# Designing a minibinder against RNA polymerase sigma-70 factor

The target is RNA polymerase sigma-70 factor from Carboxylicivirga.

Target sequence: MDRGDNFLIKELKKGNKDAFEFVFKQYYSSLCLYAAKYLSGDSEAEDIVSGFFLNFYNKRHILQIHTSLRAYLYQSIRNLCLNHLRDFKKQTTLINQEDRAHLHAFEYNETVYETLIGKEVEQKITEALEQLPEQCRIIFEMSRFKGMKYKEIAEALDLSVNTIETQMSRALKKLREDLKEYLHLVVGFL

Starting binder: MDEIERILKRYLRRRVRRKKRELQRAIESGNLPERTRFKLIMTLILFELFEFYLDELIRPFFR

Co-folded model of the target and the binder:
């Protein structure tokens, strides 16, 4: 590891955004080209590398880099690509229509259960919904909890689709305001 | 920083949309306990709001 890497890693661990920007600009494109050697498309490569940098930034305080920075970045991307291919191969190996449906549903349910919100956020959403004007809340609940399409809601309530759209926009604006401080939690589910 | 924000925003939007489709399919399956289904719907609402606010959320997150 050269002296430039040592300084740069130290600044990254401190949260220096100029240091992060420098590493991102120096390596992003080349790491994408490298990932593309493993993956079928440029979009997948960009997803792998972008996800890596987001995680790299988020965990900057606990970085353990024992090689050169370059070697660390390329080894990390290689590992992510191989894991991605393994997950894809596992899915492909299990493919027939019946087995795929059952295993996808099982695997899918486990992933979905990991995405469940906690009690604090659940309570906050419930409180925000209760504070909506009555028609606004009814329309929102018909759409999101009963799964009704806007045309179906419009027919059921004898309203125009434009009115349903307006009420849904009002509901989502209210929820955005009330849940603003919780929205960052979504990053943890991705 | 604008380029980095754009790239990571595009990544986050793709990931959120994929997760939203997964949640929606699970909600529509009809094989879930009602309590779990309600929690998934609430989770989906949170993802929908995050996607809507993504531009505003990403700037302070990386600044």
């Amino acid at each position: 590891m050269d002296r430039g890497d040592n300084f740069l890693i130290k600044e990254l661990k401190k949260g220096n955004k100029d240091a992060f920007e420098f590493v991102f600009k120096q390596y992003y494109s080349s790491l994408c080209l490298y990932a593309a050697k493993y993956l079928s498309g440029d979009s997948e490569a960009e997803d792998i590398v972008s996800g890596f940098f987001l995680n790299f930034y988020n965990k900057r305080h606990i970085l353990q880099i024992h090689t050169s920075l370059r070697a660390y970045l390329y080894q990390s991307i290689r590992n992510l690509c191989l894991n991605h291919l393994r997950d894809f191969k596992k899915q492909t190996t299990l493919i027939n229509q019946e087995d795929r449906a059952h295993l996808h549903a099982f695997e899918y349910n486990e992933t979905v259960y990991e995405t469940l919100i906690g009690k604090e956020v659940e309570q906050k959403i419930t409180e925000a919904l209760e504070q909506l004007p009555e028609q606004c809340r009814i329309i929102f609940e018909m759409s999101r909890f009963k799964g009704m399409k806007y045309k179906e809601i419009a027919e059921a309530l004898d309203l125009s689709v434009n009115t349903i759209e307006t009420q849904m926009s009002r509901a989502l604006k209210k929820l955005r305001e009330d849940l603003k401080e919780y929205l960052h939690l979504v990053v943890g589910f991705l | 920083m604008d380029e980095i924000e754009r790239i990571l925003k595009r990544y986050l939007r793709r990931r959120v949309r994929r997760k939203k489709r997964e949640l929606q399919r699970a909600i529509e399956s009809g094989n879930l306990p009602e309590r779990t289904r309600f929690k998934l719907i609430m989770t989906l609402i949170l993802f929908e709001l995050f996607e809507f606010y993504l531009d505003e959320l990403i700037r302070p997150f990386f600044r």

Every structure and every effect on binding described here comes from computation rather than experiment.

## The two helices and their neighbors

Q: What does T43A, in the binder's second helix, do?

A: It is expected to enhance affinity, and this variant becomes the current lead. Thr43 lies against target Thr115 and Ile117 and hydrogen-bonds to the Ile117 backbone. Alanine gives up that bond and Thr115, but keeps Ile117 and meets target Tyr113. Contacts shift elsewhere too, suggesting that a smaller side chain lets the helix settle differently.

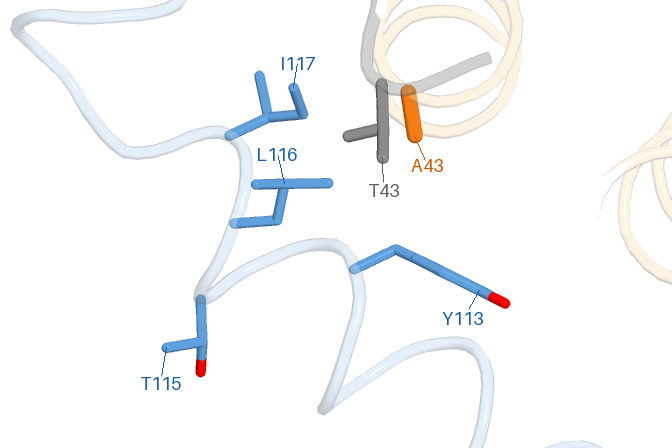
T43A beside target Tyr113, Thr115 and Ile117, with the old side chain gray, the new one orange and target residues blue. Only one of the repeated predictions is pictured each time, with dashes for its possible hydrogen bonds; some don't hold up in repeat predictions, and the text doesn't count them.

Q: How do R10E and Y11H fare together in the first helix?

A: The pair is predicted to be harmless, though no improvement, and the lead stays. Binder position 10 loses its salt bridge to target Glu46. His11 keeps tyrosine's contact with target Ser50, reaches Glu46 and hydrogen-bonds to Asp47, which may offset the loss.

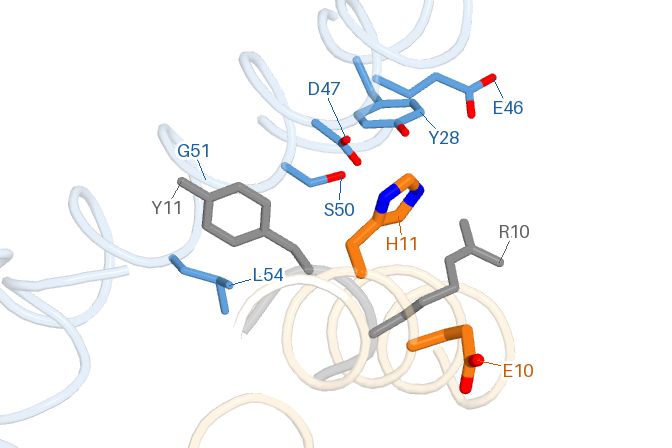
R10E and Y11H near target Glu46, Asp47 and Ser50.

Q: What happens with L46Y, midway along the second helix?

A: This variant comes out behind in the prediction and is dropped. Leu46 nestles among target Leu116, Ile117 and Ile125. Tyrosine instead meets Val121, Leu183 and Val186 and hydrogen-bonds to the Tyr182 backbone. Its rigid, polar-tipped ring may fit this greasy region less well.

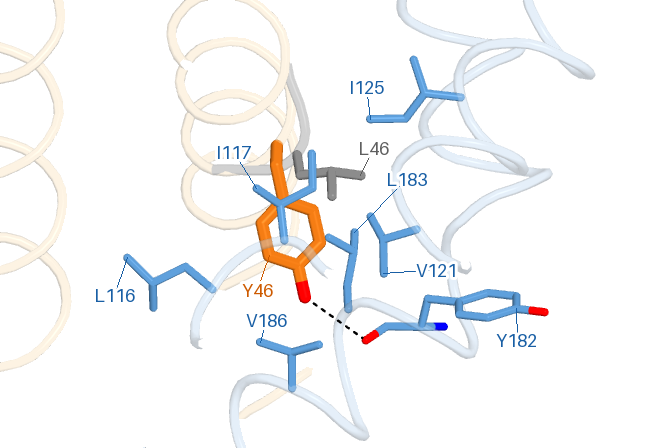
L46Y among target Leu116, Ile117, Val121, Ile125, Tyr182, Leu183 and Val186.

Q: Does V16A, in the first helix, make a difference?

A: Predicted affinity hardly moves, so the lead keeps valine. Val16 rests against target Leu190, which the shorter alanine only grazes. That particular contact seems to contribute little.

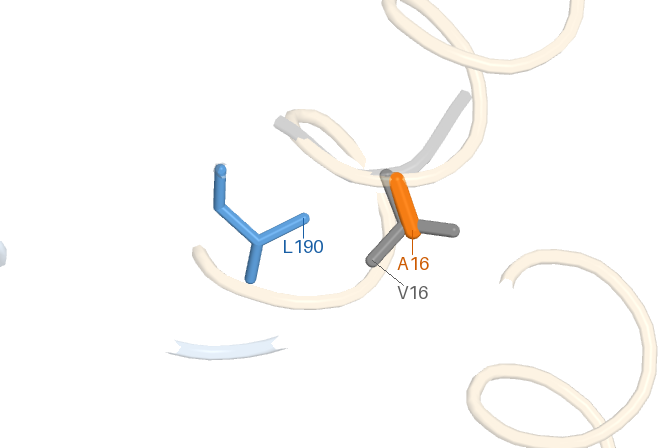
V16A next to target Leu190.

Q: What about T36V with L49K, both in the second helix?

A: The combination is computed to be strongly unfavorable and is discarded. Binder position 36 trades a hydrogen bond with target Glu110 for contact with Phe106. Binder Leu49 sits among target Leu172, Leu175, Arg176, Leu179 and Leu183, whereas lysine loses Leu172 and Leu179 and brings its positive charge close to Arg176. Charge in a leucine-lined pocket is the likelier culprit, although this variant cannot separate the swaps.

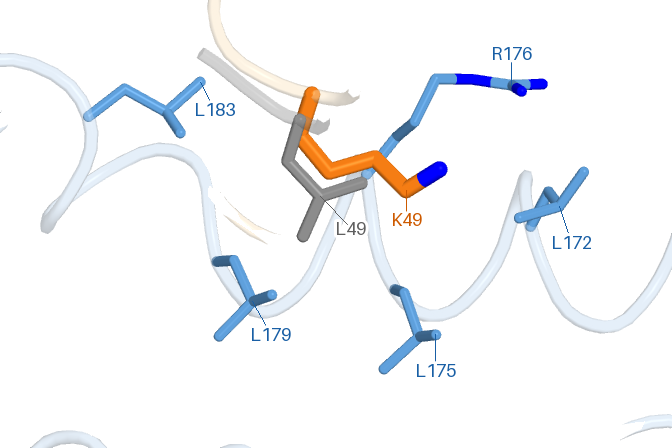
L49K among target Leu172, Leu175, Arg176, Leu179 and Leu183.

## The helix ends and the connecting loop

Q: How does the binder respond to I4M and I7V, near its N-terminus?

A: The prediction puts this variant level with the lead, and it is not kept. Met4 retains target Glu21 and Phe24 and adds Phe20, while Val7 still reaches target Phe24 and Tyr28. This aromatic patch appears to accept hydrophobic side chains of several shapes.

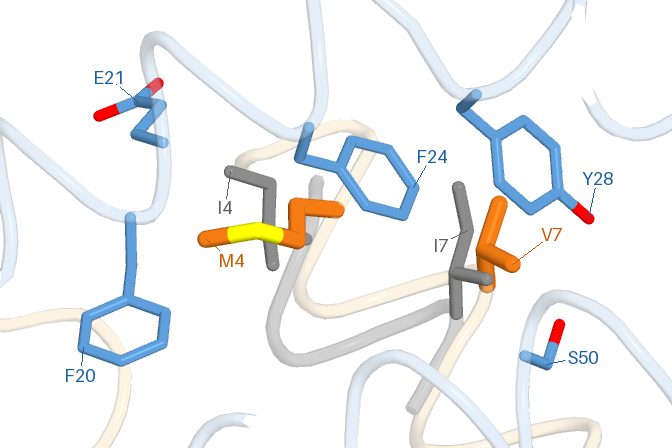
I4M and I7V against target Phe20, Glu21, Phe24 and Tyr28.

Q: What comes of L32F in the loop, together with T36I just beyond it?

A: Affinity is expected to stay about the same, and the lead is unchanged. Phe32 keeps target Phe106 and adds Ala105. Ile36 still touches target Glu110 but has no hydroxyl to hydrogen-bond with it. Meanwhile binder Arg35 exchanges its salt bridge with target Glu122 for bridges to Glu110 and Glu114, so gains and losses may cancel.

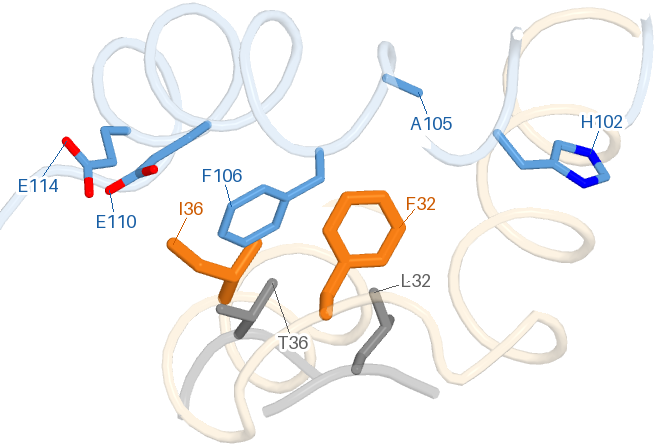
L32F and T36I near target Ala105, Phe106 and Glu110.

Q: What if E56Q removes a charge late in the second helix?

A: The swap is computed to be neutral and is not carried forward. Glu56 forms a salt bridge with target Arg176, while glutamine finds no lasting partner. The bridge seems dispensable, perhaps because water competes well for both charges.

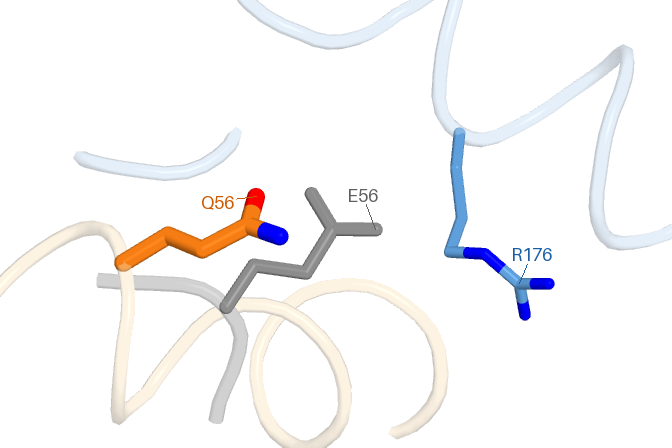
E56Q beside target Arg176.

## The middle of the interface and its flanks

Q: How do M1K at the N-terminus and L46M in the second helix perform?

A: Together they make little predicted difference, so the lead stands. Met1 touches target Glu21 and hydrogen-bonds to it through the backbone, whereas lysine only brushes it. Met46 keeps target Ile125 and trades Leu116 and Ile117 for Val121, Leu179, Tyr182 and Leu183. Tyrosine moves in a similar direction at a cost, which suggests that a flexible, nonpolar chain matters more here than its exact neighbors.

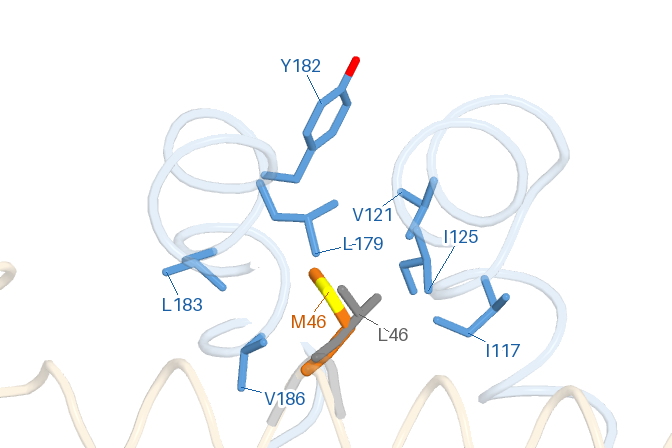
L46M among target Val121, Ile125, Leu179, Tyr182 and Leu183.

Q: What follows from E22L in the first helix plus F47E, E48K and E56V in the second?

A: This set is predicted to be very harmful and is rejected. The binder can no longer be placed reliably on the target, so only the old contacts offer clues. In the lead, Phe47 lies against target Tyr113, Val186 and Leu190, a poor setting for a carboxylate. Binder Glu48 pairs with target Arg144, which lysine would be expected to repel. Binder Glu22 only skims target Asn109, and the Glu56 bridge already looks dispensable. Suspicion therefore falls on F47E and E48K, though neither is isolated.

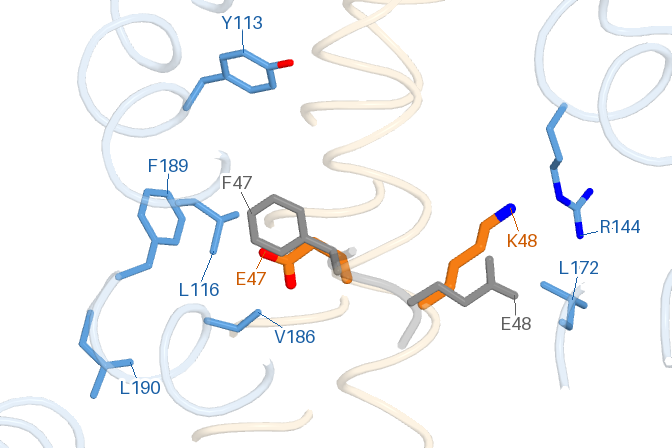
F47E and E48K with target Tyr113, Arg144, Val186 and Leu190.

Q: What does L49R do on its own?

A: It is expected to reduce affinity sharply, and leucine stays. Arginine still touches target Leu172 and Leu183 but loses Leu175, Arg176 and Leu179. This single swap supports the inference from the lysine variant: the pocket seems to favor a hydrophobic occupant and to resist positive charge.

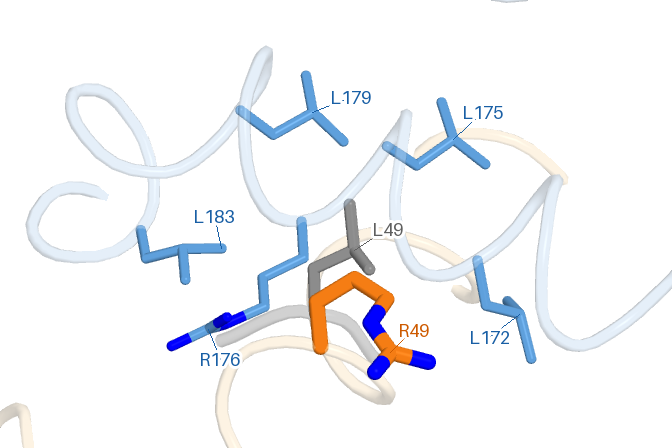
L49R among target Leu172, Leu175, Arg176, Leu179 and Leu183.

Q: How do the aromatic swaps I7Y, L12W, R37W and A43Y, spread over both helices, fare?

A: They come out far behind in the prediction, with no trustworthy bound arrangement, and none is kept. In the lead, Ile7 meets target Phe24 and Tyr28, Leu12 meets target Leu54, and Arg37 hydrogen-bonds to the backbone of target Phe145. Ala43 fits against target Tyr113 and Ile117. Large rings may crowd these sites, especially position 43, where shrinking is favorable, but no single swap can be blamed.

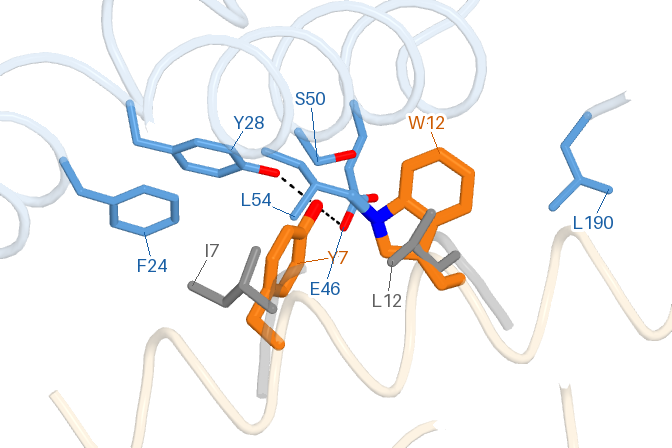
I7Y and L12W with target Phe24, Tyr28, Leu54 and Leu190.

Q: And I4M, I7T and L12M in the first helix, with Y53F in the second?

A: This variant is computed to be favorable and becomes the current lead. Met4 adds target Lys17 and Phe20, Thr7 preserves contact with target Phe24 and Tyr28, and Met12 keeps target Leu54 while reaching Leu190. Without its hydroxyl, the ring at binder position 53 moves from target Leu183 to Leu172, Lys173 and Arg176. Broader nonpolar contact may explain the gain. The swaps share the credit, though I4M brings no clear benefit in its earlier pairing with I7V.

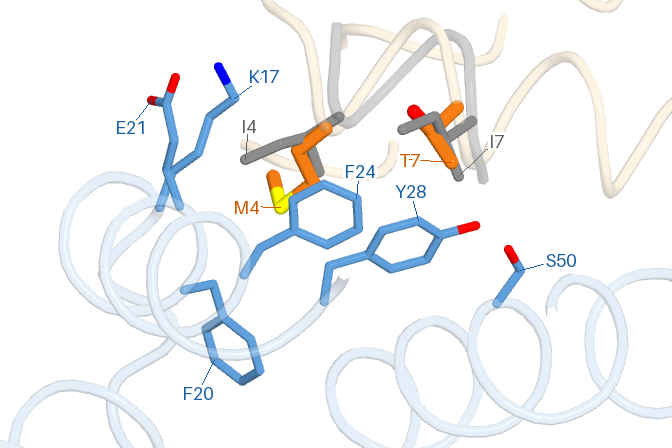
I4M and I7T against target Lys17, Phe20, Glu21, Phe24 and Tyr28.

## Along the second helix

Q: What is the effect of L40A in the second helix, with R63S at the C-terminus?

A: No real change in affinity is predicted, and the lead keeps both original residues. Alanine loses leucine's contacts with target Tyr108 and Tyr113, while binder position 63 only grazes target Tyr57 either way. The contacts do not make clear why trimming Leu40 costs so little.

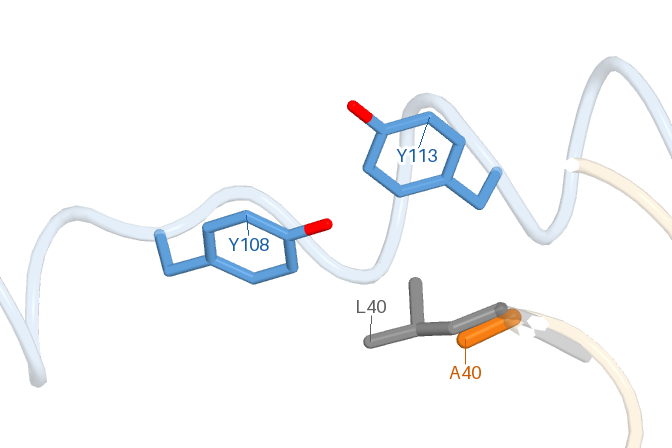
L40A near target Tyr108 and Tyr113.

Q: Where do M42L and F52R, both in the second helix, leave the design?

A: The pair is predicted to be helpful and joins the lead. Leu42 keeps methionine's contacts with target Ile117, Glu122 and Ile125 and adds Phe145. Binder Phe52 has no stable partner, whereas Arg52 lies against target Leu172, plausibly using its hydrocarbon stem while its charge stays in water. Either swap, or both, could supply the gain.

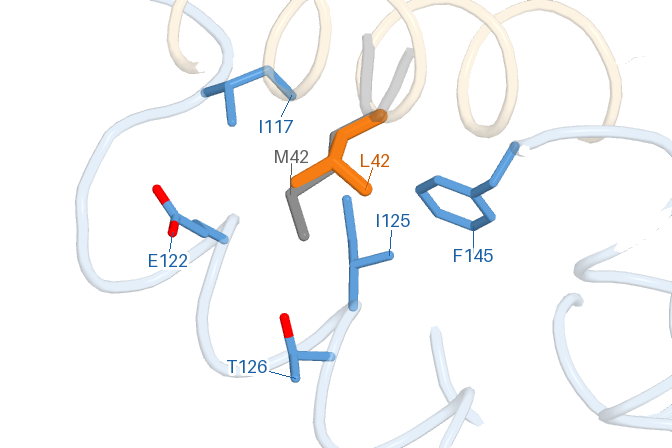
M42L among target Ile117, Glu122, Ile125 and Phe145.

## The whole interface

The best design overall carries I4M, I7T, L12M, M42L, T43A, F52R and Y53F. It comes out far ahead of the start in the prediction, and its interface is modelled with confidence.

Final binder: MDEMERTLKRYMRRRVRRKKRELQRAIESGNLPERTRFKLILALILFELFERFLDELIRPFFR

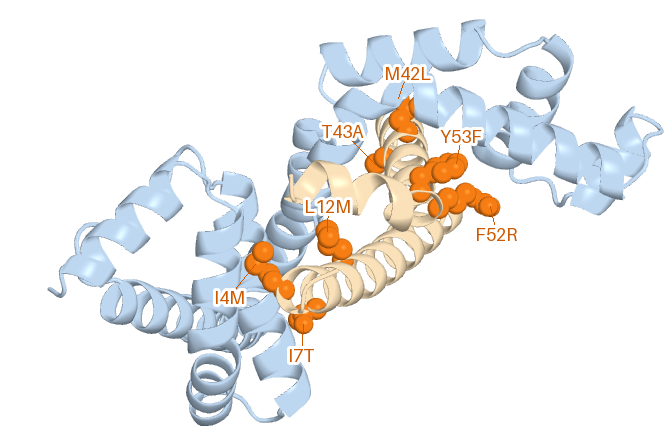
The final complex, with the target pale blue, the binder pale orange and side chains that differ from the start shown as orange spheres.

The predictions favor a hydrophobic face on the binder's second helix. It has leucine at 49 for the pocket around target Leu175, a small alanine at 43 beside target Ile117, and leucine or methionine at 46. In the best design, Leu42, Phe47 and Phe53 extend this face, and Glu48 pairs with target Arg144.

On the first helix, the predictions favor moderately sized, uncharged side chains at 4, 7 and 12, facing target Phe24, Tyr28 and Leu54. Binder positions 10, 16, 40, 56 and 63 appear more forgiving.

The clearest things to avoid are positive charge at 49 and tyrosine at 46. Combined swaps also warn, less certainly, against charge at 47, charge reversal at 48, and bulky aromatics across 7, 12, 37 and 43.